Mutating a minibinder against the C-terminal domain of a bacterial AMP-binding enzyme

Target sequence: MDRWKDMYISGGENVYPAEVESVLYQHPDVVLASVVGMPHERWGETGRAFVVLSGRSTATAEELRTWCRERLASYKVPTDVEFLDDLPRNATGKILKKELRTVMSR

Starting binder, 66 residues: SFSVEDALAGLSERRRRNLEMLFFLAVDAARRGEAGPYIENFRRVAKEYGLSDENTERIIALIRAA

Here is the predicted structure of the unmutated complex.
């Protein structure tokens, strides 16, 4: 359960999803957040954030990216933010990042 | 005696699971000395879900004691 062992490389820089997730959890409208590394033509990998918002929230993906941009080095900012009603979890409550990587933003 | 499970029992399953995950994340952060933002997030979500202030603060006390 060590969230800090997960890592991806964006433009030659190490990015730890746990750091990005911590910044997202500081946002008042975020209920749950999970960041995964996804293939990217220019950077090798970038972050995609999957976020469950408060029911009262009108926050947009760009607002959350701006929130991250203000608090993280540019290469750590997710290129995509996707909103879900819930995050996939196993029986012990652990978020299943493998399943998130297969979610198709359509 | 006070139980986190009992305090959350009146919520829908999705809301209970969300607060359980937030509790878990807050405890993990507390062990690193970084719980503040996670505690505030737990408090905000608990309020939205209608958890009593009394039960919310009791759970936060457990987070801080971790």
């Amino acid at each position: 359960m060590d969230r800090w062992k997960d890592m991806y490389i964006s433009g030659g820089e190490n990015v730890y999803p746990a750091e990005v997730e911590s910044v997202l959890y500081q946002h008042p409208d975020v209920v749950l957040a999970s960041v995964v590394g996804m293939p990217h033509e220019r950077w090798g990998e970038t972050g995609r954030a999957f976020v469950v918002l408060s029911g009262r929230s009108t926050a947009t993906a760009e607002e959350l990216r701006t929130w991250c941009r203000e608090r993280l080095a540019s290469y750590k900012v997710p290129t995509d933010v996707e909103f879900l009603d819930d995050l996939p979890r196993n029986a012990t409550g652990k978020i299943l990042k493998k399943e998130l990587r297969t979610v198709m933003s359509r | 005696s006070f139980s986190v499970e009992d305090a959350l029992a009146g919520l829908s399953e999705r809301r209970r699971r969300n607060l359980e995950m937030l509790f878990f994340l807050a405890v993990d952060a507390a062990r690193r000395g970084e719980a503040g933002p996670y505690i505030e997030n737990f408090r905000r979500v608990a309020k939205e879900y209608g958890l009593s202030d009394e039960n919310t603060e009791r759970i936060i006390a457990l987070i801080r004691a971790a």

The site ran from a helical stretch of the target (A18 to Q26), across strand residues V31, L32 and V52, to loops carrying P28, S54, D85, R89 and I95. The binder's second helix laid M21, L22 and L25 against target side chains including Y25, L32 and I95. Its third helix put Y38 against target S22 and Y25, with R44 and E48 hydrogen bonding to the loops. All structures and binding outcomes here came from a model's calculations, with nothing measured.

The first design combined R15H and E34D and was predicted to improve binding over the start. Position 15 had no steady contact with either side chain. On the third helix, D34 hydrogen bonded to target S22, which the longer glutamate had not done, so a shorter acid may sit better there. Binder R14 also gained a hydrogen bond to the backbone of target D85, while binder L22 and L25 left target Y25. The credit could not be split, and both mutations went into the current lead.

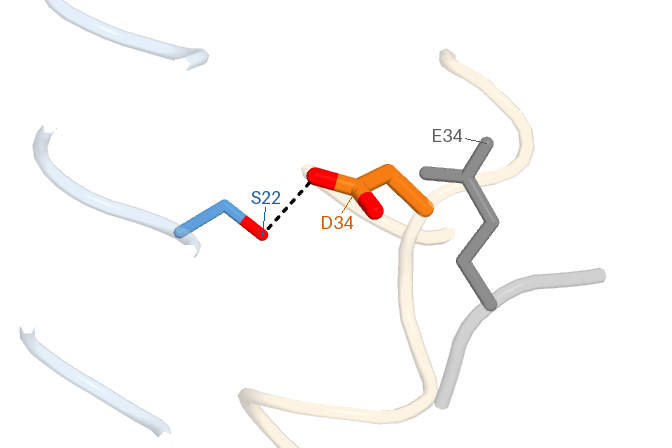
E34D beside target S22, with the old side chain in gray, the new one in orange and the target in blue. Here and below, any dashes link polar atoms that lie close in one sampled model; the text follows the consensus of the predictions, so the two can differ.

G36E ranked about the same as the current lead and was not kept. Neither residue at this third-helix position held a contact with the target, so the added charge had no apparent partner.

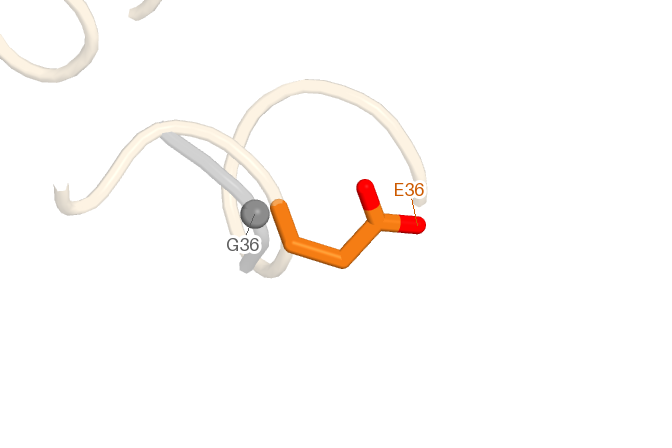
G36E, with no target residue close enough to draw.

With L22S and N41I, the binder was far less likely to bind, by the model, and had no reliable placement. L22 had packed against target L32, while N41 had rested on target Y25 and hydrogen bonded to the backbone of target V30. Serine offers little hydrophobic surface and an isoleucine side chain cannot hydrogen bond, so either loss could have been responsible.

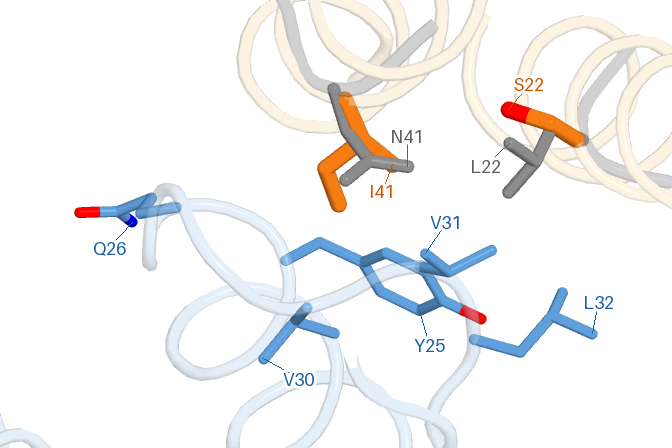
N41I and L22S laid onto the earlier design's pose, near target Y25, V30, V31 and L32.

A26G, in the second helix, ranked better and joined the current lead. Neither alanine nor glycine touched the target steadily, and glycine usually destabilizes a helix, so the contacts left this gain unexplained.

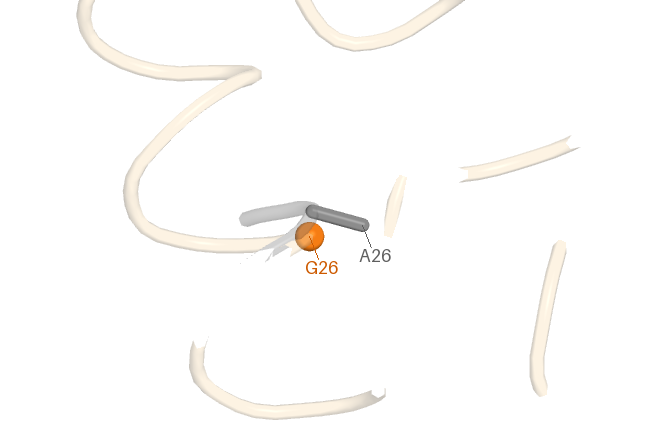
A26G, with no target residue in drawing range.

Pairing N18L with L22I was predicted to impair binding severely. N18 had only grazed target V31, L32, D86 and R89, whereas L22 had been seated against target Y25 and L32. The model could not dock the variant with confidence. Isoleucine branches next to the backbone and may have fitted the leucine's space poorly, though this design did not separate the two mutations.

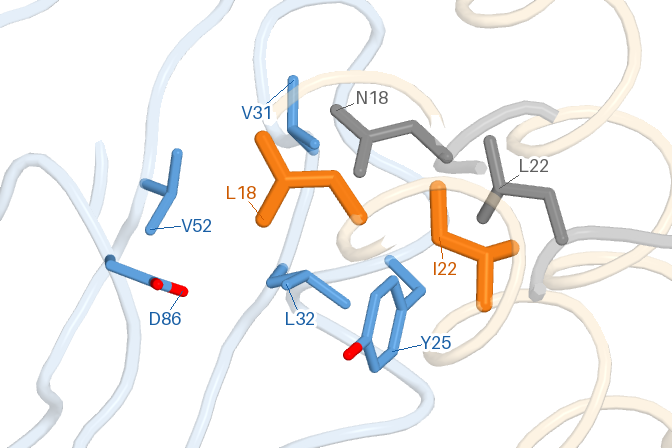
N18L and L22I near target Y25, V31, L32, V52 and D86.

D34E together with R44K was far inferior by the score, and no dependable pose emerged. D34 had bonded to target S22, and R44, on the third helix, had lain against target P28 while hydrogen bonding to the backbone of target Y25 and H27. Both swaps preserved charge, suggesting that geometry mattered: glutamate is longer than aspartate, and lysine lacks arginine's broad, flat array of donors.

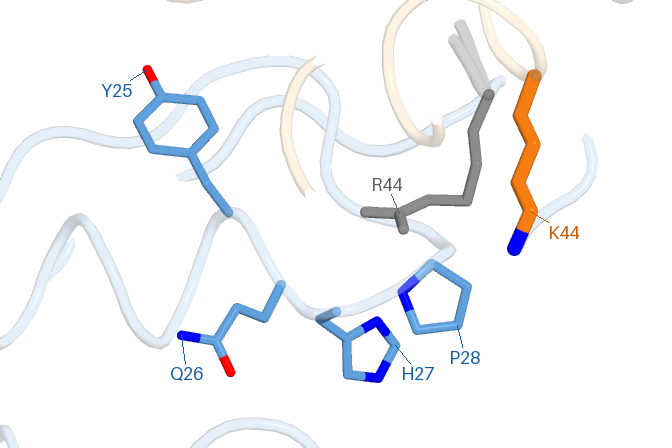
R44K beside target Y25, Q26, H27 and P28.

N18L on its own ranked worse. Leucine packed against target L32, which asparagine had only brushed, and binder P37 picked up target Y25, but binder R17 lost its backbone hydrogen bond with target R89. The new packing apparently did not make up for that shift. As the drop was smaller than with L22I included, L22I probably added to the earlier damage.

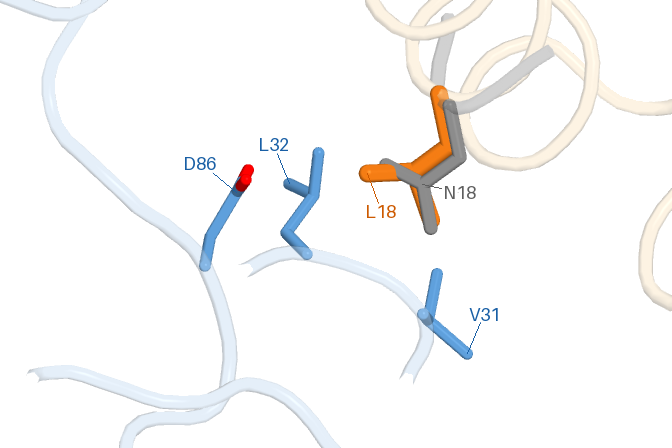
N18L near target V31, L32 and D86.

The combination of N18H and L25V was much less likely to bind, by the model. It put a ring at the lightly engaged position 18 and a shorter, beta-branched side chain where L25 had packed against target I95. With the resulting pose uncertain, the contacts could not show which was at fault.

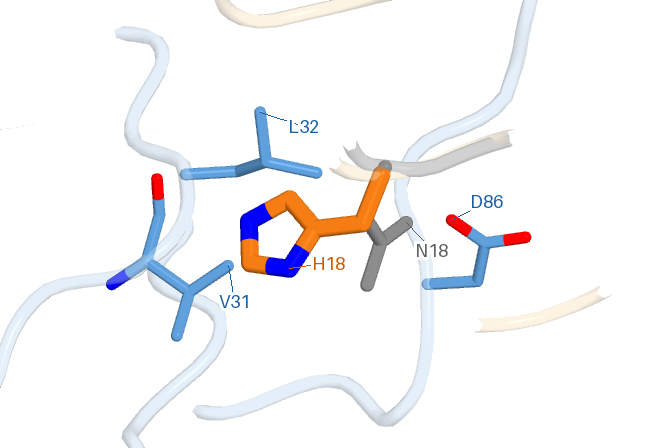
N18H laid onto the earlier design's pose, near target V31, L32 and D86.

Y38N ranked far worse, leaving the model unsure where the binder sat. The tyrosine had covered S22 and Y25 on the target's helix. A small polar amide cannot supply the same flat surface, so the ring probably anchored the binder's third helix.

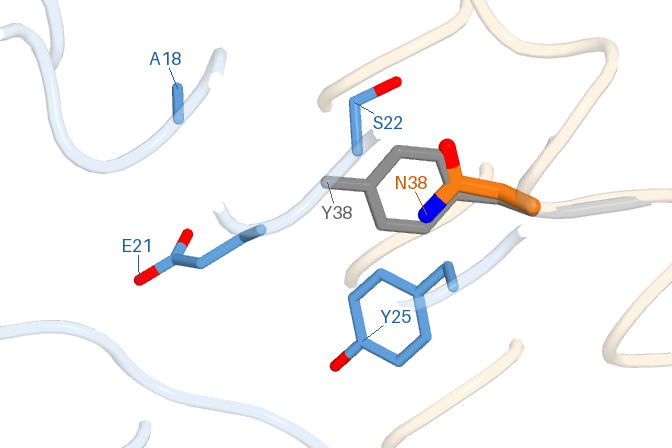
Y38N facing target A18, E21, S22 and Y25.

R44V was also predicted to impair binding heavily, with no trustworthy pose. Valine can neither donate side-chain hydrogen bonds to the backbone of target Y25 and H27 nor easily reach target P28. This single mutation showed that the prediction depended on R44, likely through both its length and its donors.

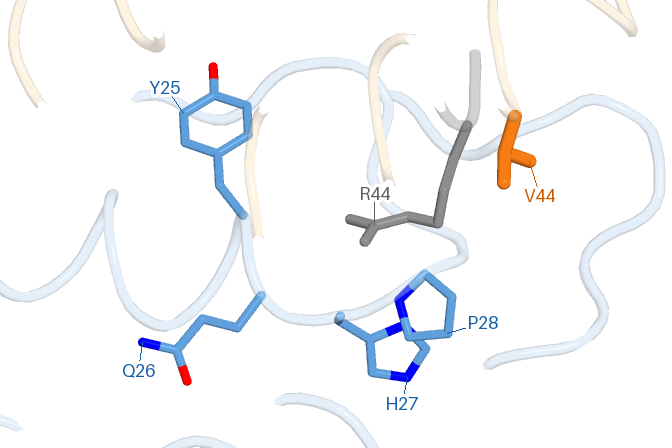
R44V near target Y25, Q26, H27 and P28.

L25R with Y49F was inferior by the score. R25 kept leucine's contact with target I95 and added a salt bridge to target E21 and a hydrogen bond to the backbone of target A33. Position 49 just skimmed target V31 with either ring. The cost of partly burying a charge may have outweighed the new bonds, although losing the tyrosine hydroxyl could also have mattered.

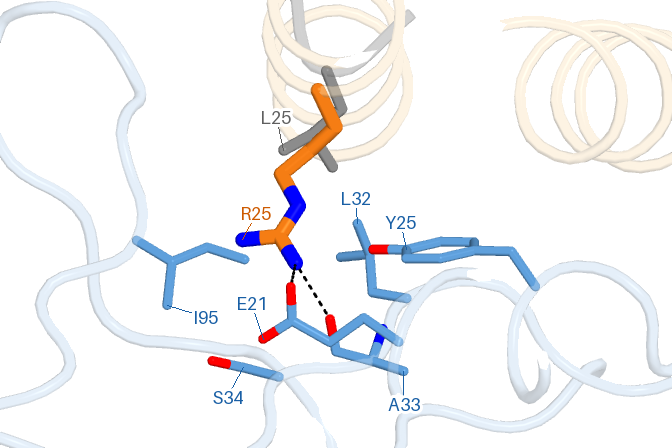
L25R among target E21, Y25, L32, A33 and I95.

G36E, now on the background containing G26, again left the ranking essentially unchanged and was set aside. The glutamate still found no steady partner on the target.

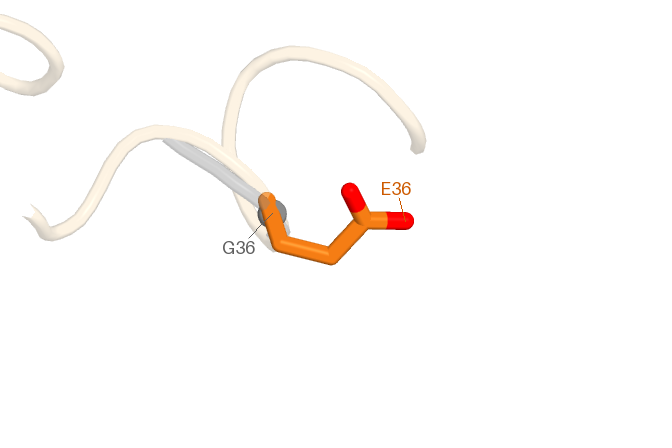
G36E, with no target residue near enough to appear.

A design carrying L25I and R32F roughly tied with the current lead by the score and was not adopted. At the end of the second helix, F32 packed against target W4, where arginine had only grazed target A18. I25 made looser contact with target I95 than leucine had. Binder E20 gained a salt bridge to target R89, but the hydrogen bonds from binder R17 and D34 disappeared, so gains and losses may have cancelled.

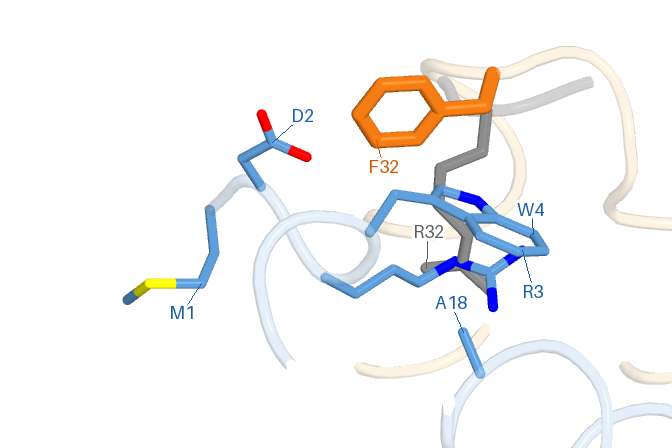
R32F near target M1, D2, R3, W4 and A18.

R14K plus Y38W ranked worse. K14 kept the hydrogen bond to the backbone of target D85, and W38 still covered target S22 and Y25. Around it, however, binder D34 lost target S22, P37 lost target Q26 and N41 lost target Y25. The bulkier ring may have nudged the third helix out of place, though it was not tested apart from R14K.

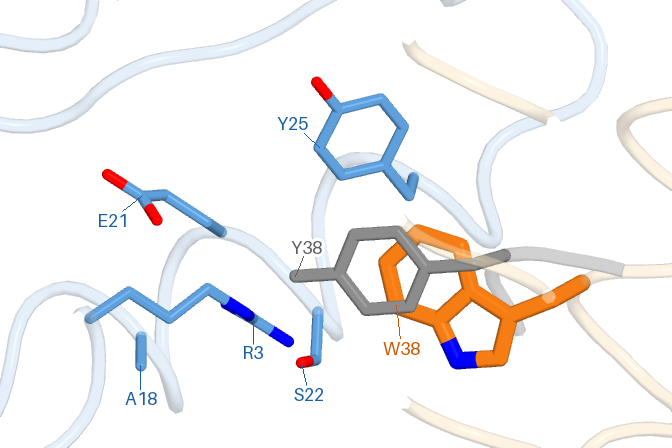
Y38W facing target R3, A18, E21, S22 and Y25.

H15R and D34E, which restored both starting residues, made the binder far less likely to bind, by the model. Position 15 remained out of contact, while E34 lost aspartate's hydrogen bond to target S22. Binder M21 also left target R89 and binder N41 left target Y25, despite new contacts with target R3. This mirrored the first design and pointed toward D34, without ruling out an indirect role for H15.

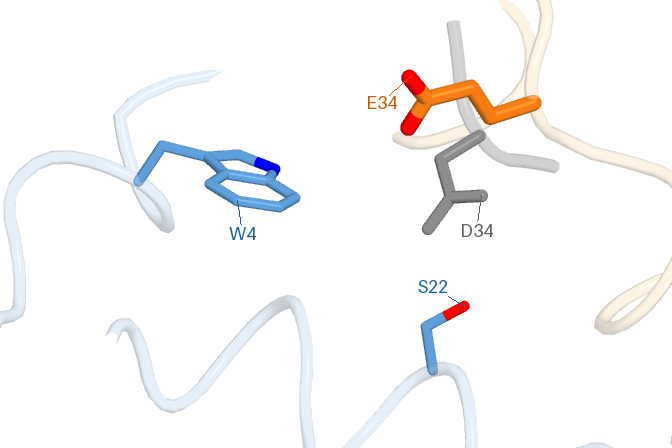
D34E near target W4 and S22.

Combining N18L with L25A was predicted to improve binding, and both entered the current lead. This time L18 packed against target V31 and V52. The small A25 gave up target I95 and only brushed target Y25. Along the same helix, E20 formed a salt bridge with target R89, L22 gained target V31, and M21 traded target I95 for G93, while R17 lost its backbone hydrogen bond. Since N18L alone had ranked worse, trimming position 25 may have let the helix settle so that L18 reached the valines. L25A was never tried alone.

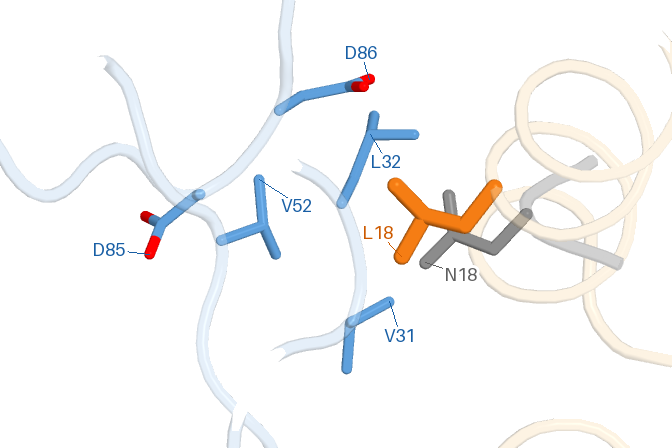
N18L among target V31, L32, V52, D85 and D86.

F24G with D34K was inferior by the score. Glycine removed the ring that had lain on target T92 and G93, lysine did not retain the hydrogen bond to target S22, and binder R32 came away from target A18. Either mutation could account for the decline.

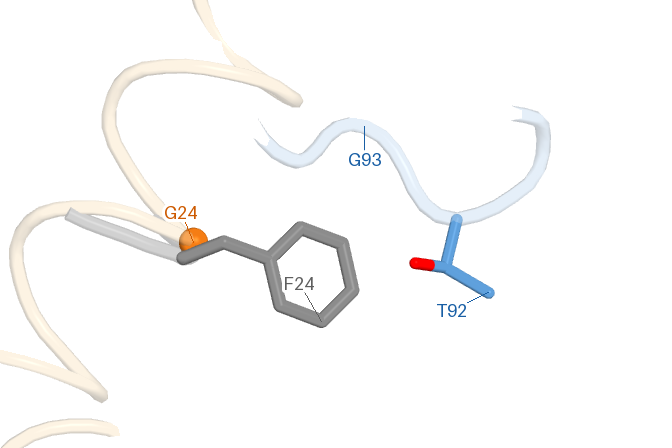
F24G beside target T92 and G93.

A25S and R44L together ranked far worse and yielded no convincing pose. A25 had only lightly touched target Y25, whereas leucine could not replace arginine's hydrogen bonds to the backbone of target Y25 and H27. Given the result with R44V, R44L was the likelier cause.

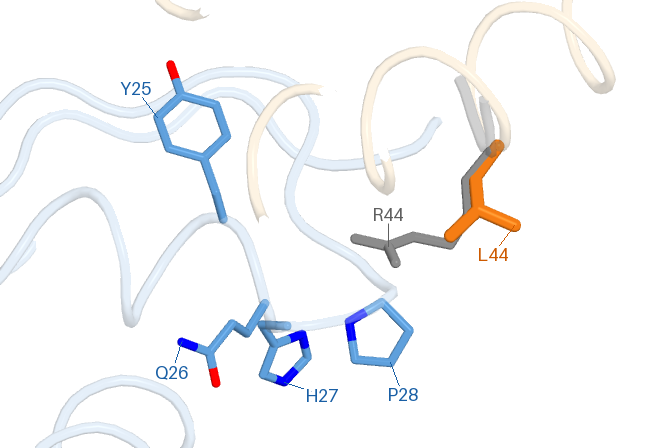
R44L laid onto the earlier design's pose, near target Y25, Q26, H27 and P28.

The best design overall carried R15H, N18L, L25A, A26G and E34D. It ranked far better than the start, and the model was confident in its interface.

Final sequence: SFSVEDALAGLSERHRRLLEMLFFAGVDAARRGDAGPYIENFRRVAKEYGLSDENTERIIALIRAA

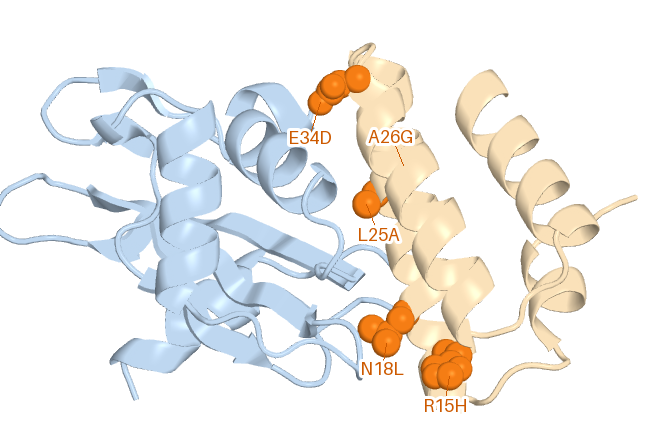
The whole final complex, with the target in pale blue, the binder in pale orange and side chains that differ from the start as orange spheres.

For this target, the predictions favored a hydrophobic center with well-placed polar groups around it. On the binder's second helix, L18, M21 and L22 covered target V31, L32 and V52, with leucine at 18 favored only alongside alanine at 25. F24 lay over target T92 and G93, while R14, R17 and E20 met target D85, D86 and R89, respectively.

On the third helix, the clearest predicted needs were an aromatic ring at 38, preferably tyrosine, against target S22 and Y25, and arginine at 44 for the backbone of target Y25 and H27. The model also favored keeping D34 for target S22 and N41 for target Y25 and V30, though that evidence came from paired mutations. H15 and G26 were favored without steady contacts, and position 36 tolerated glutamate. The predictions argued against shrinking Y38, replacing R44 or L22, lengthening D34, or assuming that an extra salt bridge or hydrophobic contact would help regardless of its neighbors.